Researcher: The target is the Nop domain of nucleolar protein 56 from Schizosaccharomyces pombe: VAPNLAELIGEMVGARLISHAGSLTNLSKCPASTVQILGAEKALFRALKTRGNTPKYGIIYHSSFIGKAGAKNKGRISRFLANKCSIASRIDNFSDAPTTAFGQVLRRQVEERLNFFDT

The starting nanobody, numbered sequentially rather than by an antibody scheme, is: QVQLQESGGGLVQPGGSLRLSCAASGFTIDYYMMSWVRQAPGEGREWVSSILANIDRRWYADSVKGRFTIARDNVKNTLYLLMDSLKSDDTAVYYCAKESVNYMGDLEMYWGQGTQVTVSS

Backbone model:
Amino acid sequence: VAPNLAELIGEMVGARLISHAGSLTNLSKCPASTVQILGAEKALFRALKTRGNTPKYGIIYHSSFIGKAGAKNKGRISRFLANKCSIASRIDNFSDAPTTAFGQVLRRQVEERLNFFDT
Amino acid sequence: QVQLQESGGGLVQPGGSLRLSCAASGFTIDYYMMSWVRQAPGEGREWVSSILANIDRRWYADSVKGRFTIARDNVKNTLYLLMDSLKSDDTAVYYCAKESVNYMGDLEMYWGQGTQVTVSS
Repeated sequence: VAPNLAELIGEMVGARLISHAGSLTNLSKCPASTVQILGAEKALFRALKTRGNTPKYGIIYHSSFIGKAGAKNKGRISRFLANKCSIASRIDNFSDAPTTAFGQVLRRQVEERLNFFDT
Repeated sequence: QVQLQESGGGLVQPGGSLRLSCAASGFTIDYYMMSWVRQAPGEGREWVSSILANIDRRWYADSVKGRFTIARDNVKNTLYLLMDSLKSDDTAVYYCAKESVNYMGDLEMYWGQGTQVTVSS
């Protein structure tokens, strides 16, 4: 499955990202901006009618990290998290003997960035 | 530097067909959500179609399903919109757009200059 992605963002959110992309291989090819938008396509399409703001996140919204961020920082933490999800998915896709070690490091990096934005 | 240049618009009779092109530079179109958006005179923008080629996903507005096809040529790095069974309601300037992220991490679009499509009897 995807142990580093699951360690980073949770099993449920990780599984939804993989399902929406069609496979772990497909997800591993997505740049961070695409990972950020997965699940928000309809909201983005509505925003393209020139009213309101574009979405800040899609499926990754359901991670605890987004809820912890102050309102003005939700976009920046979403971008950072999407980058780390992209990395985790590539590691899980190409790992021969997957562990959660990289996911733990990536999760810590997100937590540190979240703390930085709060100070 | 990201650049998008639309072409292929023109005057066509109802029921006719056109193929719009969007030549992209500064990035590889397969890896980003690419969109067509149109704007008729005096109207707001209307999303038409999107493609995310690297995961083989395509989306269409209800108003164009079955008539329009979004495609791309990754060798030419060019996005296409094949428009069939055109109606007068399809008259608009058609824009090519690429997903992007701003300083605040918000998703936004880079827009091309647009190409005029006119469907008249």

Modeller: Every structure and outcome here comes from prediction, with nothing measured in an assay.

Researcher: What do M104E and G105T do in the binder's CDR3?

Modeller: They bring a large predicted loss. In the starting design, the backbones of binder Met104 and Gly105 hydrogen-bond to target Arg76 and Gln36, respectively. The candidate cannot be placed reliably on the target, so its contacts are unknown.

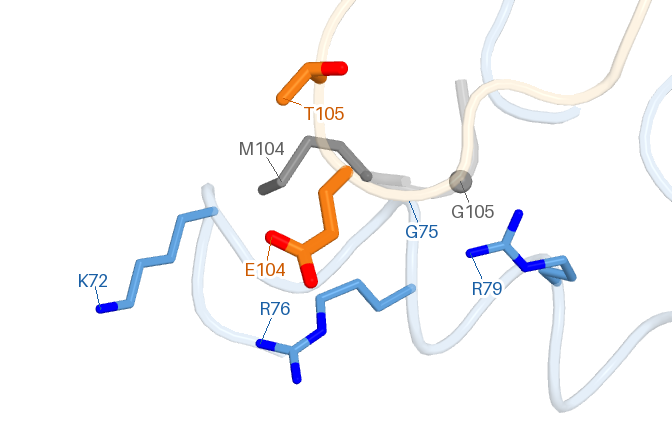
M104E and G105T near target Arg76 and Arg79, with old side chains gray, new ones orange and target residues blue. These views use one predicted model apiece and draw its polar contacts as dashes; the description keeps to bonds found in a majority of the models.

Researcher: How about E99T with L107A, also in CDR3?

Modeller: Predicted affinity is about the same, so the start remains the template. Binder Thr99 trades glutamate's hydrogen bonds to target Ser33 and Thr34 for packing against Leu44. Binder Ala107 touches only target Thr54, whereas leucine also reaches Gln36, Ile37 and Pro55. The new packing may offset the losses.

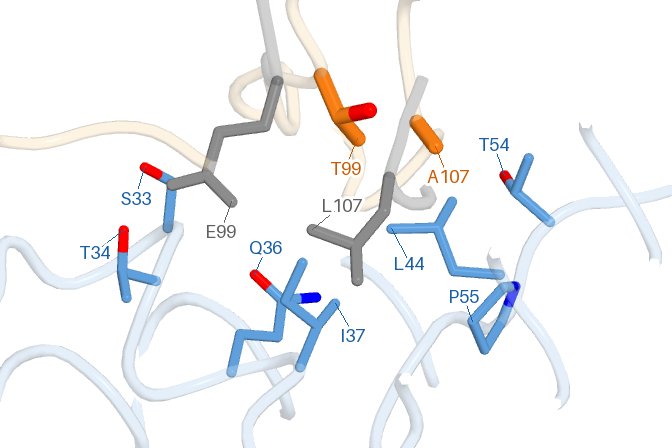
E99T and L107A beside target Ser33, Thr34, Leu44 and Thr54.

Researcher: And I55Q in CDR2, with D106W and E108L in CDR3?

Modeller: That candidate is inferior by the score. It removes binder Ile55, which rests against target Ala21 and Asn26, and binder Asp106, which forms a salt bridge with target Lys56. Binder Glu108 only grazes the target. Without a dependable new structure, the cause stays open.

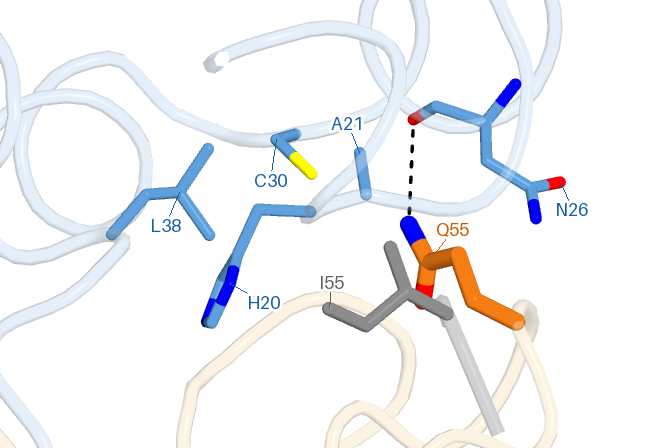
I55Q near target Ala21 and Asn26.

Researcher: What if I55Y comes with E99T and E108S?

Modeller: The prediction is essentially unchanged. The larger binder Tyr55 keeps isoleucine's partners and adds target Cys30 and Thr34. Binder Thr99 again exchanges hydrogen bonds for packing, and Ser108 has no lasting contact. Broader coverage from CDR2 gives no net benefit in this combination.

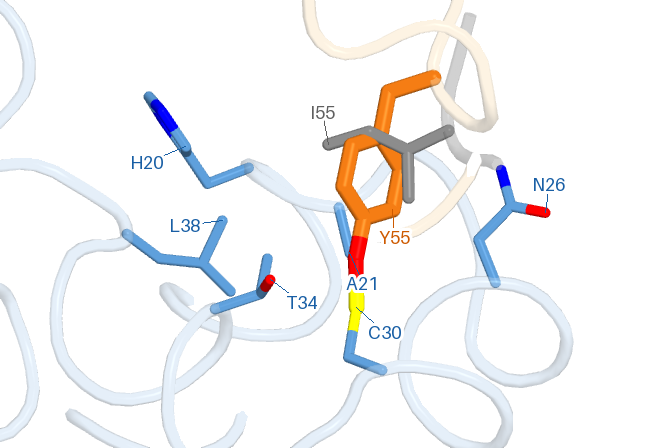
I55Y among target Ala21, Asn26, Cys30 and Thr34.

Researcher: What happens with Y31S, N54L and M104Y, one in each CDR?

Modeller: Predicted affinity is higher, and this becomes the template. Binder Leu54 replaces asparagine's hydrogen bond to the target Lys29 backbone with packing against Lys29 and Cys30. Binder Tyr104 lies against target Arg76, where methionine makes a backbone hydrogen bond, and binder Ser31 retains tyrosine's contacts. The added packing plausibly helps, though the mutations are not separated here.

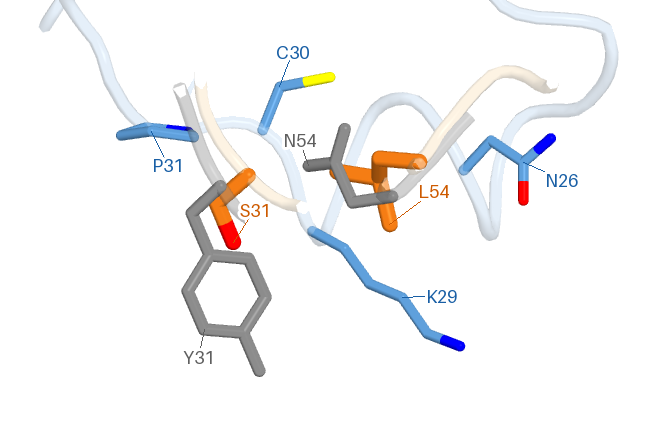
N54L and Y31S beside target Lys29, Cys30 and Pro31.

Researcher: On that template, what about Y32A, S50W and R57Q?

Modeller: The set is computed to be strongly unfavorable. In the template, CDR1 Tyr32 leans on target Pro31, framework Ser50 meets target Phe45, and CDR2 Arg57 brushes target His20. Losing one ring and crowding another into serine's space could both hurt, but the modelled complex is too uncertain to tell.

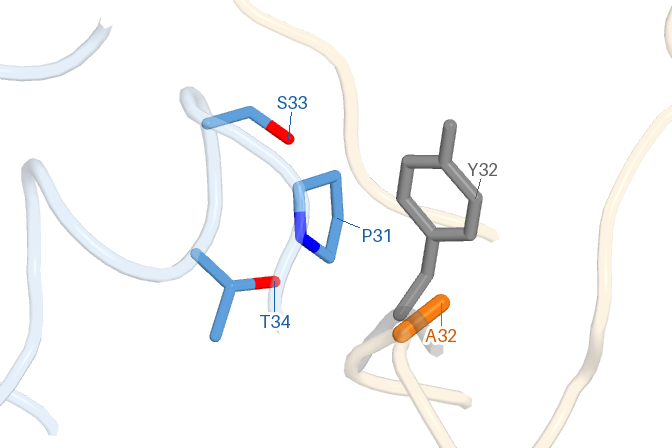
Y32A near target Pro31, Ser33 and Thr34.

Researcher: And V101I alone, in CDR3?

Modeller: It is level by the score and is not kept. Like valine, binder Ile101 sits against target Ser33 and Gln36. Its backbone gains a hydrogen bond to target Arg79 while binder Asn102 loses one, which may amount to an even exchange.

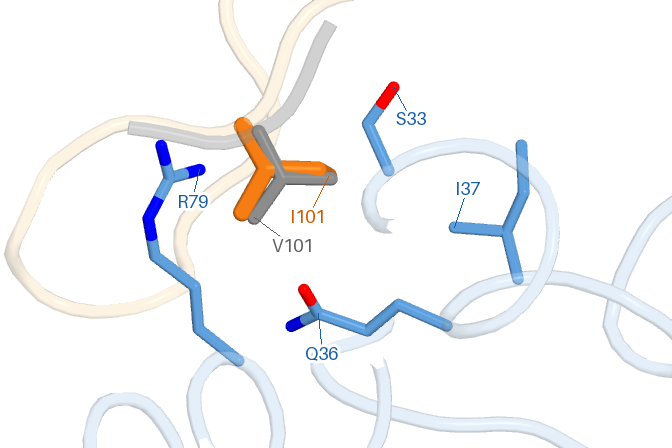
V101I with target Ser33, Gln36 and Arg79.

Researcher: What does restoring tyrosine with S31Y do?

Modeller: Predicted affinity hardly moves, so the template keeps serine. Either binder residue touches target Pro31 and hydrogen-bonds to target Thr34 through its own backbone, which probably explains why side-chain size matters little.

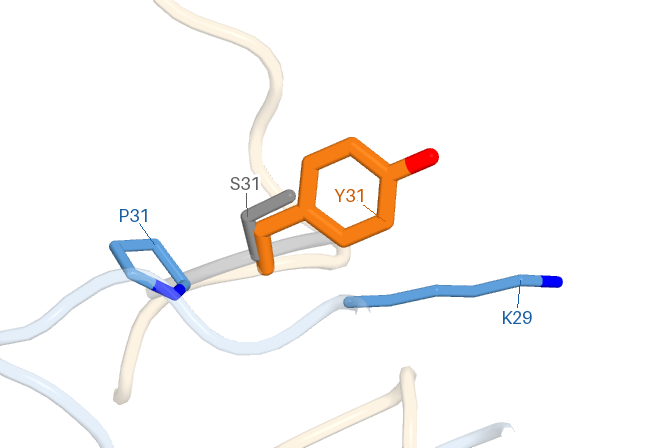
S31Y beside target Lys29 and Pro31.

Researcher: How do R57T and Y104E fare?

Modeller: They give a predicted loss. Binder Thr57 gives up a marginal contact with target His20. Binder Glu104 makes a backbone hydrogen bond to target Arg76 in place of tyrosine's packing, with no salt bridge despite the opposite charges. Packing also thins elsewhere, so neither mutation can be singled out.

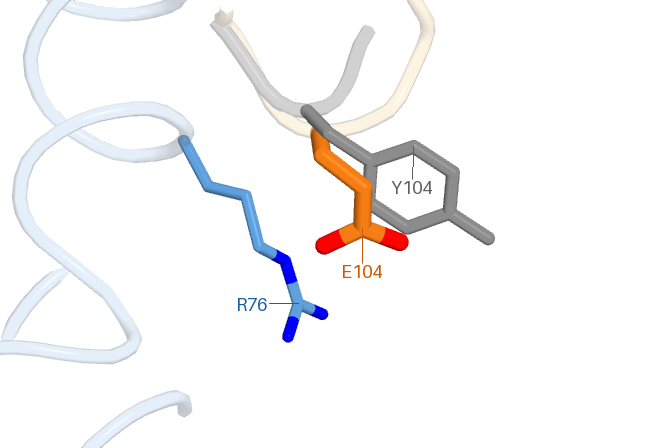
Y104E next to target Arg76.

Researcher: What about L107A by itself?

Modeller: Predicted affinity is lower. Binder Ala107 keeps the backbone hydrogen bond and packing with target Thr54 but cannot reach Leu44, as leucine does in this template. That hydrophobic contact may matter: in the earlier, neutral pairing with E99T, binder Thr99 covers target Leu44.

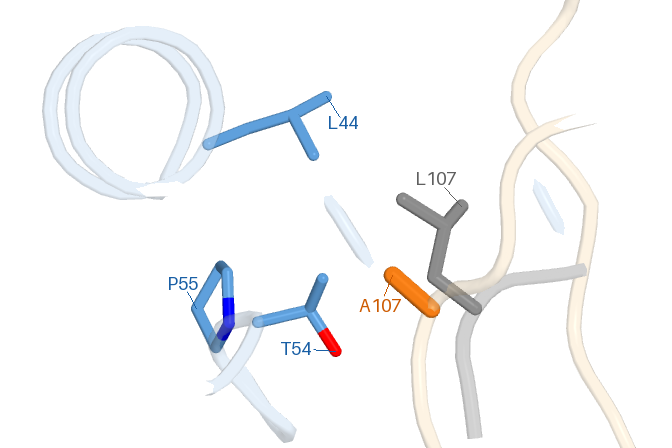
L107A with target Leu44, Thr54 and Pro55.

Researcher: And L54V in CDR2?

Modeller: It is computed to be favorable and joins the template. Binder Val54 touches target Lys29 and Cys30 just as leucine does, while binder Glu99 gains packing against target Ser33. The shorter, branched side chain may fit this helix end more neatly, although the contacts alone do not explain the gain.

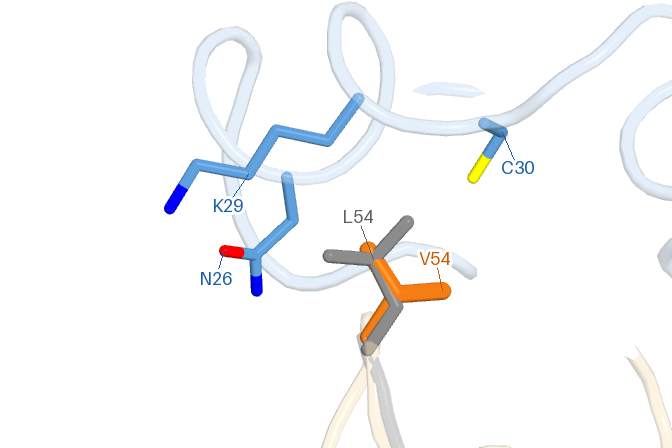
L54V near target Asn26, Lys29 and Cys30.

Researcher: What comes of pairing S31Y with E99T?

Modeller: There is no appreciable predicted change, and the template stands. Binder Tyr31 adds contact with target Lys29, and binder Thr99 swaps its predecessor's hydrogen bonds for packing against target Leu44. The salt bridge from binder Asp106 to target Lys56 also disappears, so gains and losses may cancel.

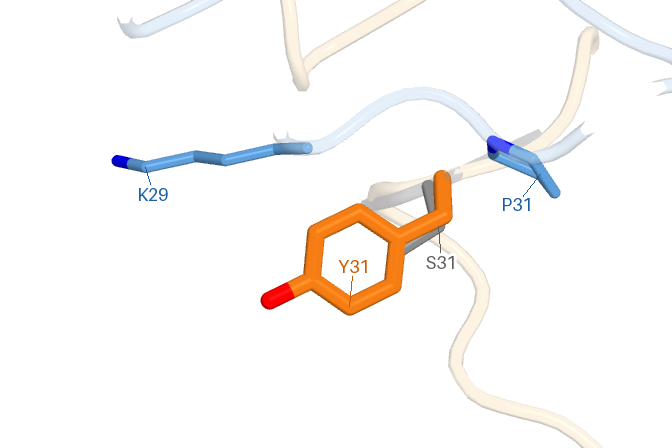
S31Y with target Lys29 and Pro31.

Researcher: And S31Y with M33L, both in CDR1?

Modeller: This candidate is slightly superior by the score, and both mutations carry forward. Binder Tyr31 again reaches target Lys29. Binder Leu33 touches only target Ile37, whereas methionine also meets Glu41 and Phe45. Since S31Y alone is neutral on an earlier template, leucine's compact shape may be what helps, but that is an inference.

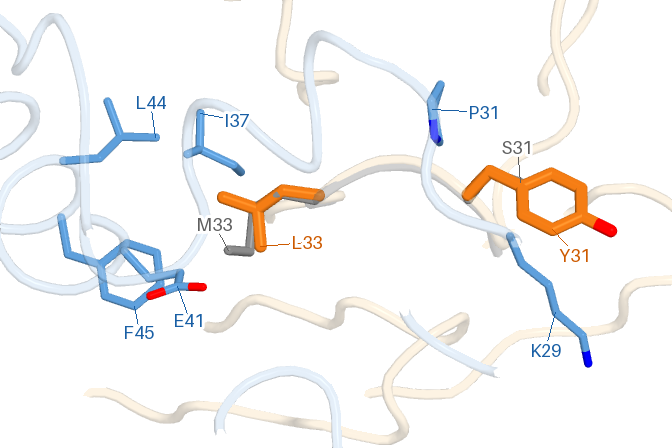
M33L and S31Y among target Lys29, Pro31, Ile37 and Phe45.

Researcher: What do Y31V and W59R do?

Modeller: Together they are computed to be unfavorable. Binder Val31 keeps target Pro31 and Thr34 but loses Lys29. In CDR2, Arg59 gives up tryptophan's packing against target Glu41 and Phe45 and puts a positive charge near target Lys42. As binder position 31 tolerates serine, W59R seems the likelier cause.

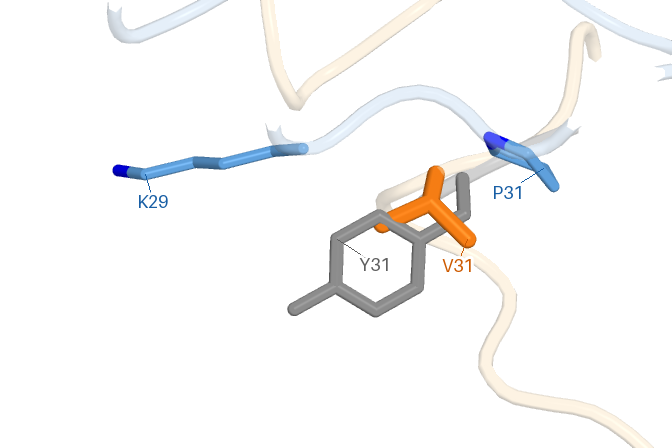
Y31V beside target Lys29 and Pro31.

Researcher: How about S50D in the framework, with N102E and D106W in CDR3?

Modeller: Predicted affinity is far lower. No trustworthy arrangement emerges, so only the template offers clues. Binder Asp50 would put a charge against hydrophobic target Phe45, and binder Trp106 cannot keep the salt bridge to target Lys56. Binder Asn102 has only a glancing contact with target Arg79 to lose.

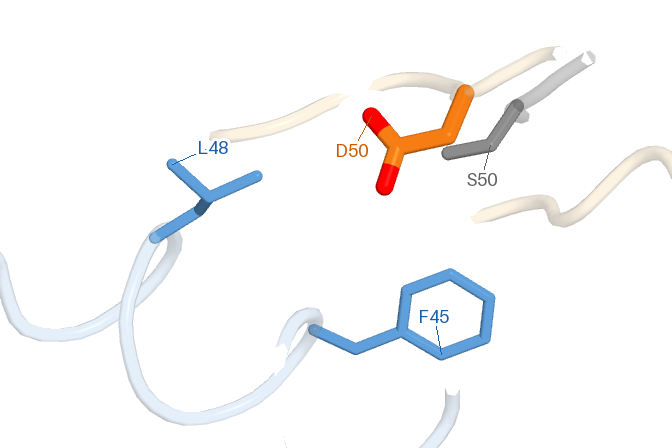
S50D near target Phe45 and Leu48.

Researcher: And I55L, Y104W and G105R?

Modeller: The result is a large predicted loss. Binder Leu55 adds target Asn26, and binder Trp104 lies against target Arg76 instead of bonding to its backbone. Binder Arg105 loses glycine's hydrogen bond to target Gln36 and reaches target Thr54, Tyr61, Lys74 and Gly75, but sits near the like-charged Lys56. Repulsion and bulk in place of a flexible glycine may outweigh the new contacts.

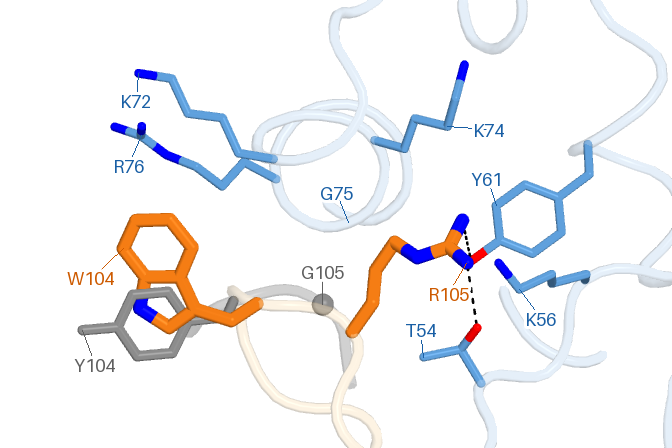
G105R and Y104W among target Thr54, Lys56, Tyr61 and Arg76.

Researcher: Which candidate is best overall?

Modeller: The one that differs from the start by M33L, N54V and M104Y. Its predicted affinity is far higher, and its interface is modelled with confidence. Its sequence is: QVQLQESGGGLVQPGGSLRLSCAASGFTIDYYLMSWVRQAPGEGREWVSSILAVIDRRWYADSVKGRFTIARDNVKNTLYLLMDSLKSDDTAVYYCAKESVNYYGDLEMYWGQGTQVTVSS

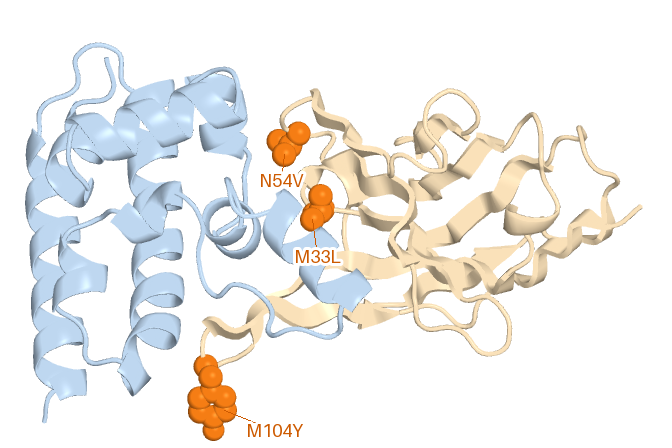
The final complex, with the target pale blue, the binder pale orange and side chains that differ from the start as orange spheres.

Researcher: So what does this target want from a binder?

Modeller: The predictions favor compact hydrophobic side chains in the first two CDRs: most clearly binder Val54 against target Lys29 and Cys30, and more tentatively binder Leu33 against target Ile37. Binder Trp47, Trp59, Trp111 and the small Ser50 cover the helix bearing target Phe45 and Leu48, while binder Tyr32 meets target Pro31.

In CDR3, they favor leucine over alanine at 107. On evidence from combined mutations, they also favor Tyr104 beside target Arg76, glycine at 105 and an acidic Asp106 facing target Lys56. Binder positions 31, 99 and 101 tolerate some change.

They disfavor combinations that put charge or extra bulk at binder position 50, arginine at 59, glutamate at 104, a larger residue at 105 or tryptophan at 106. Extra contacts alone do not reliably raise predicted affinity.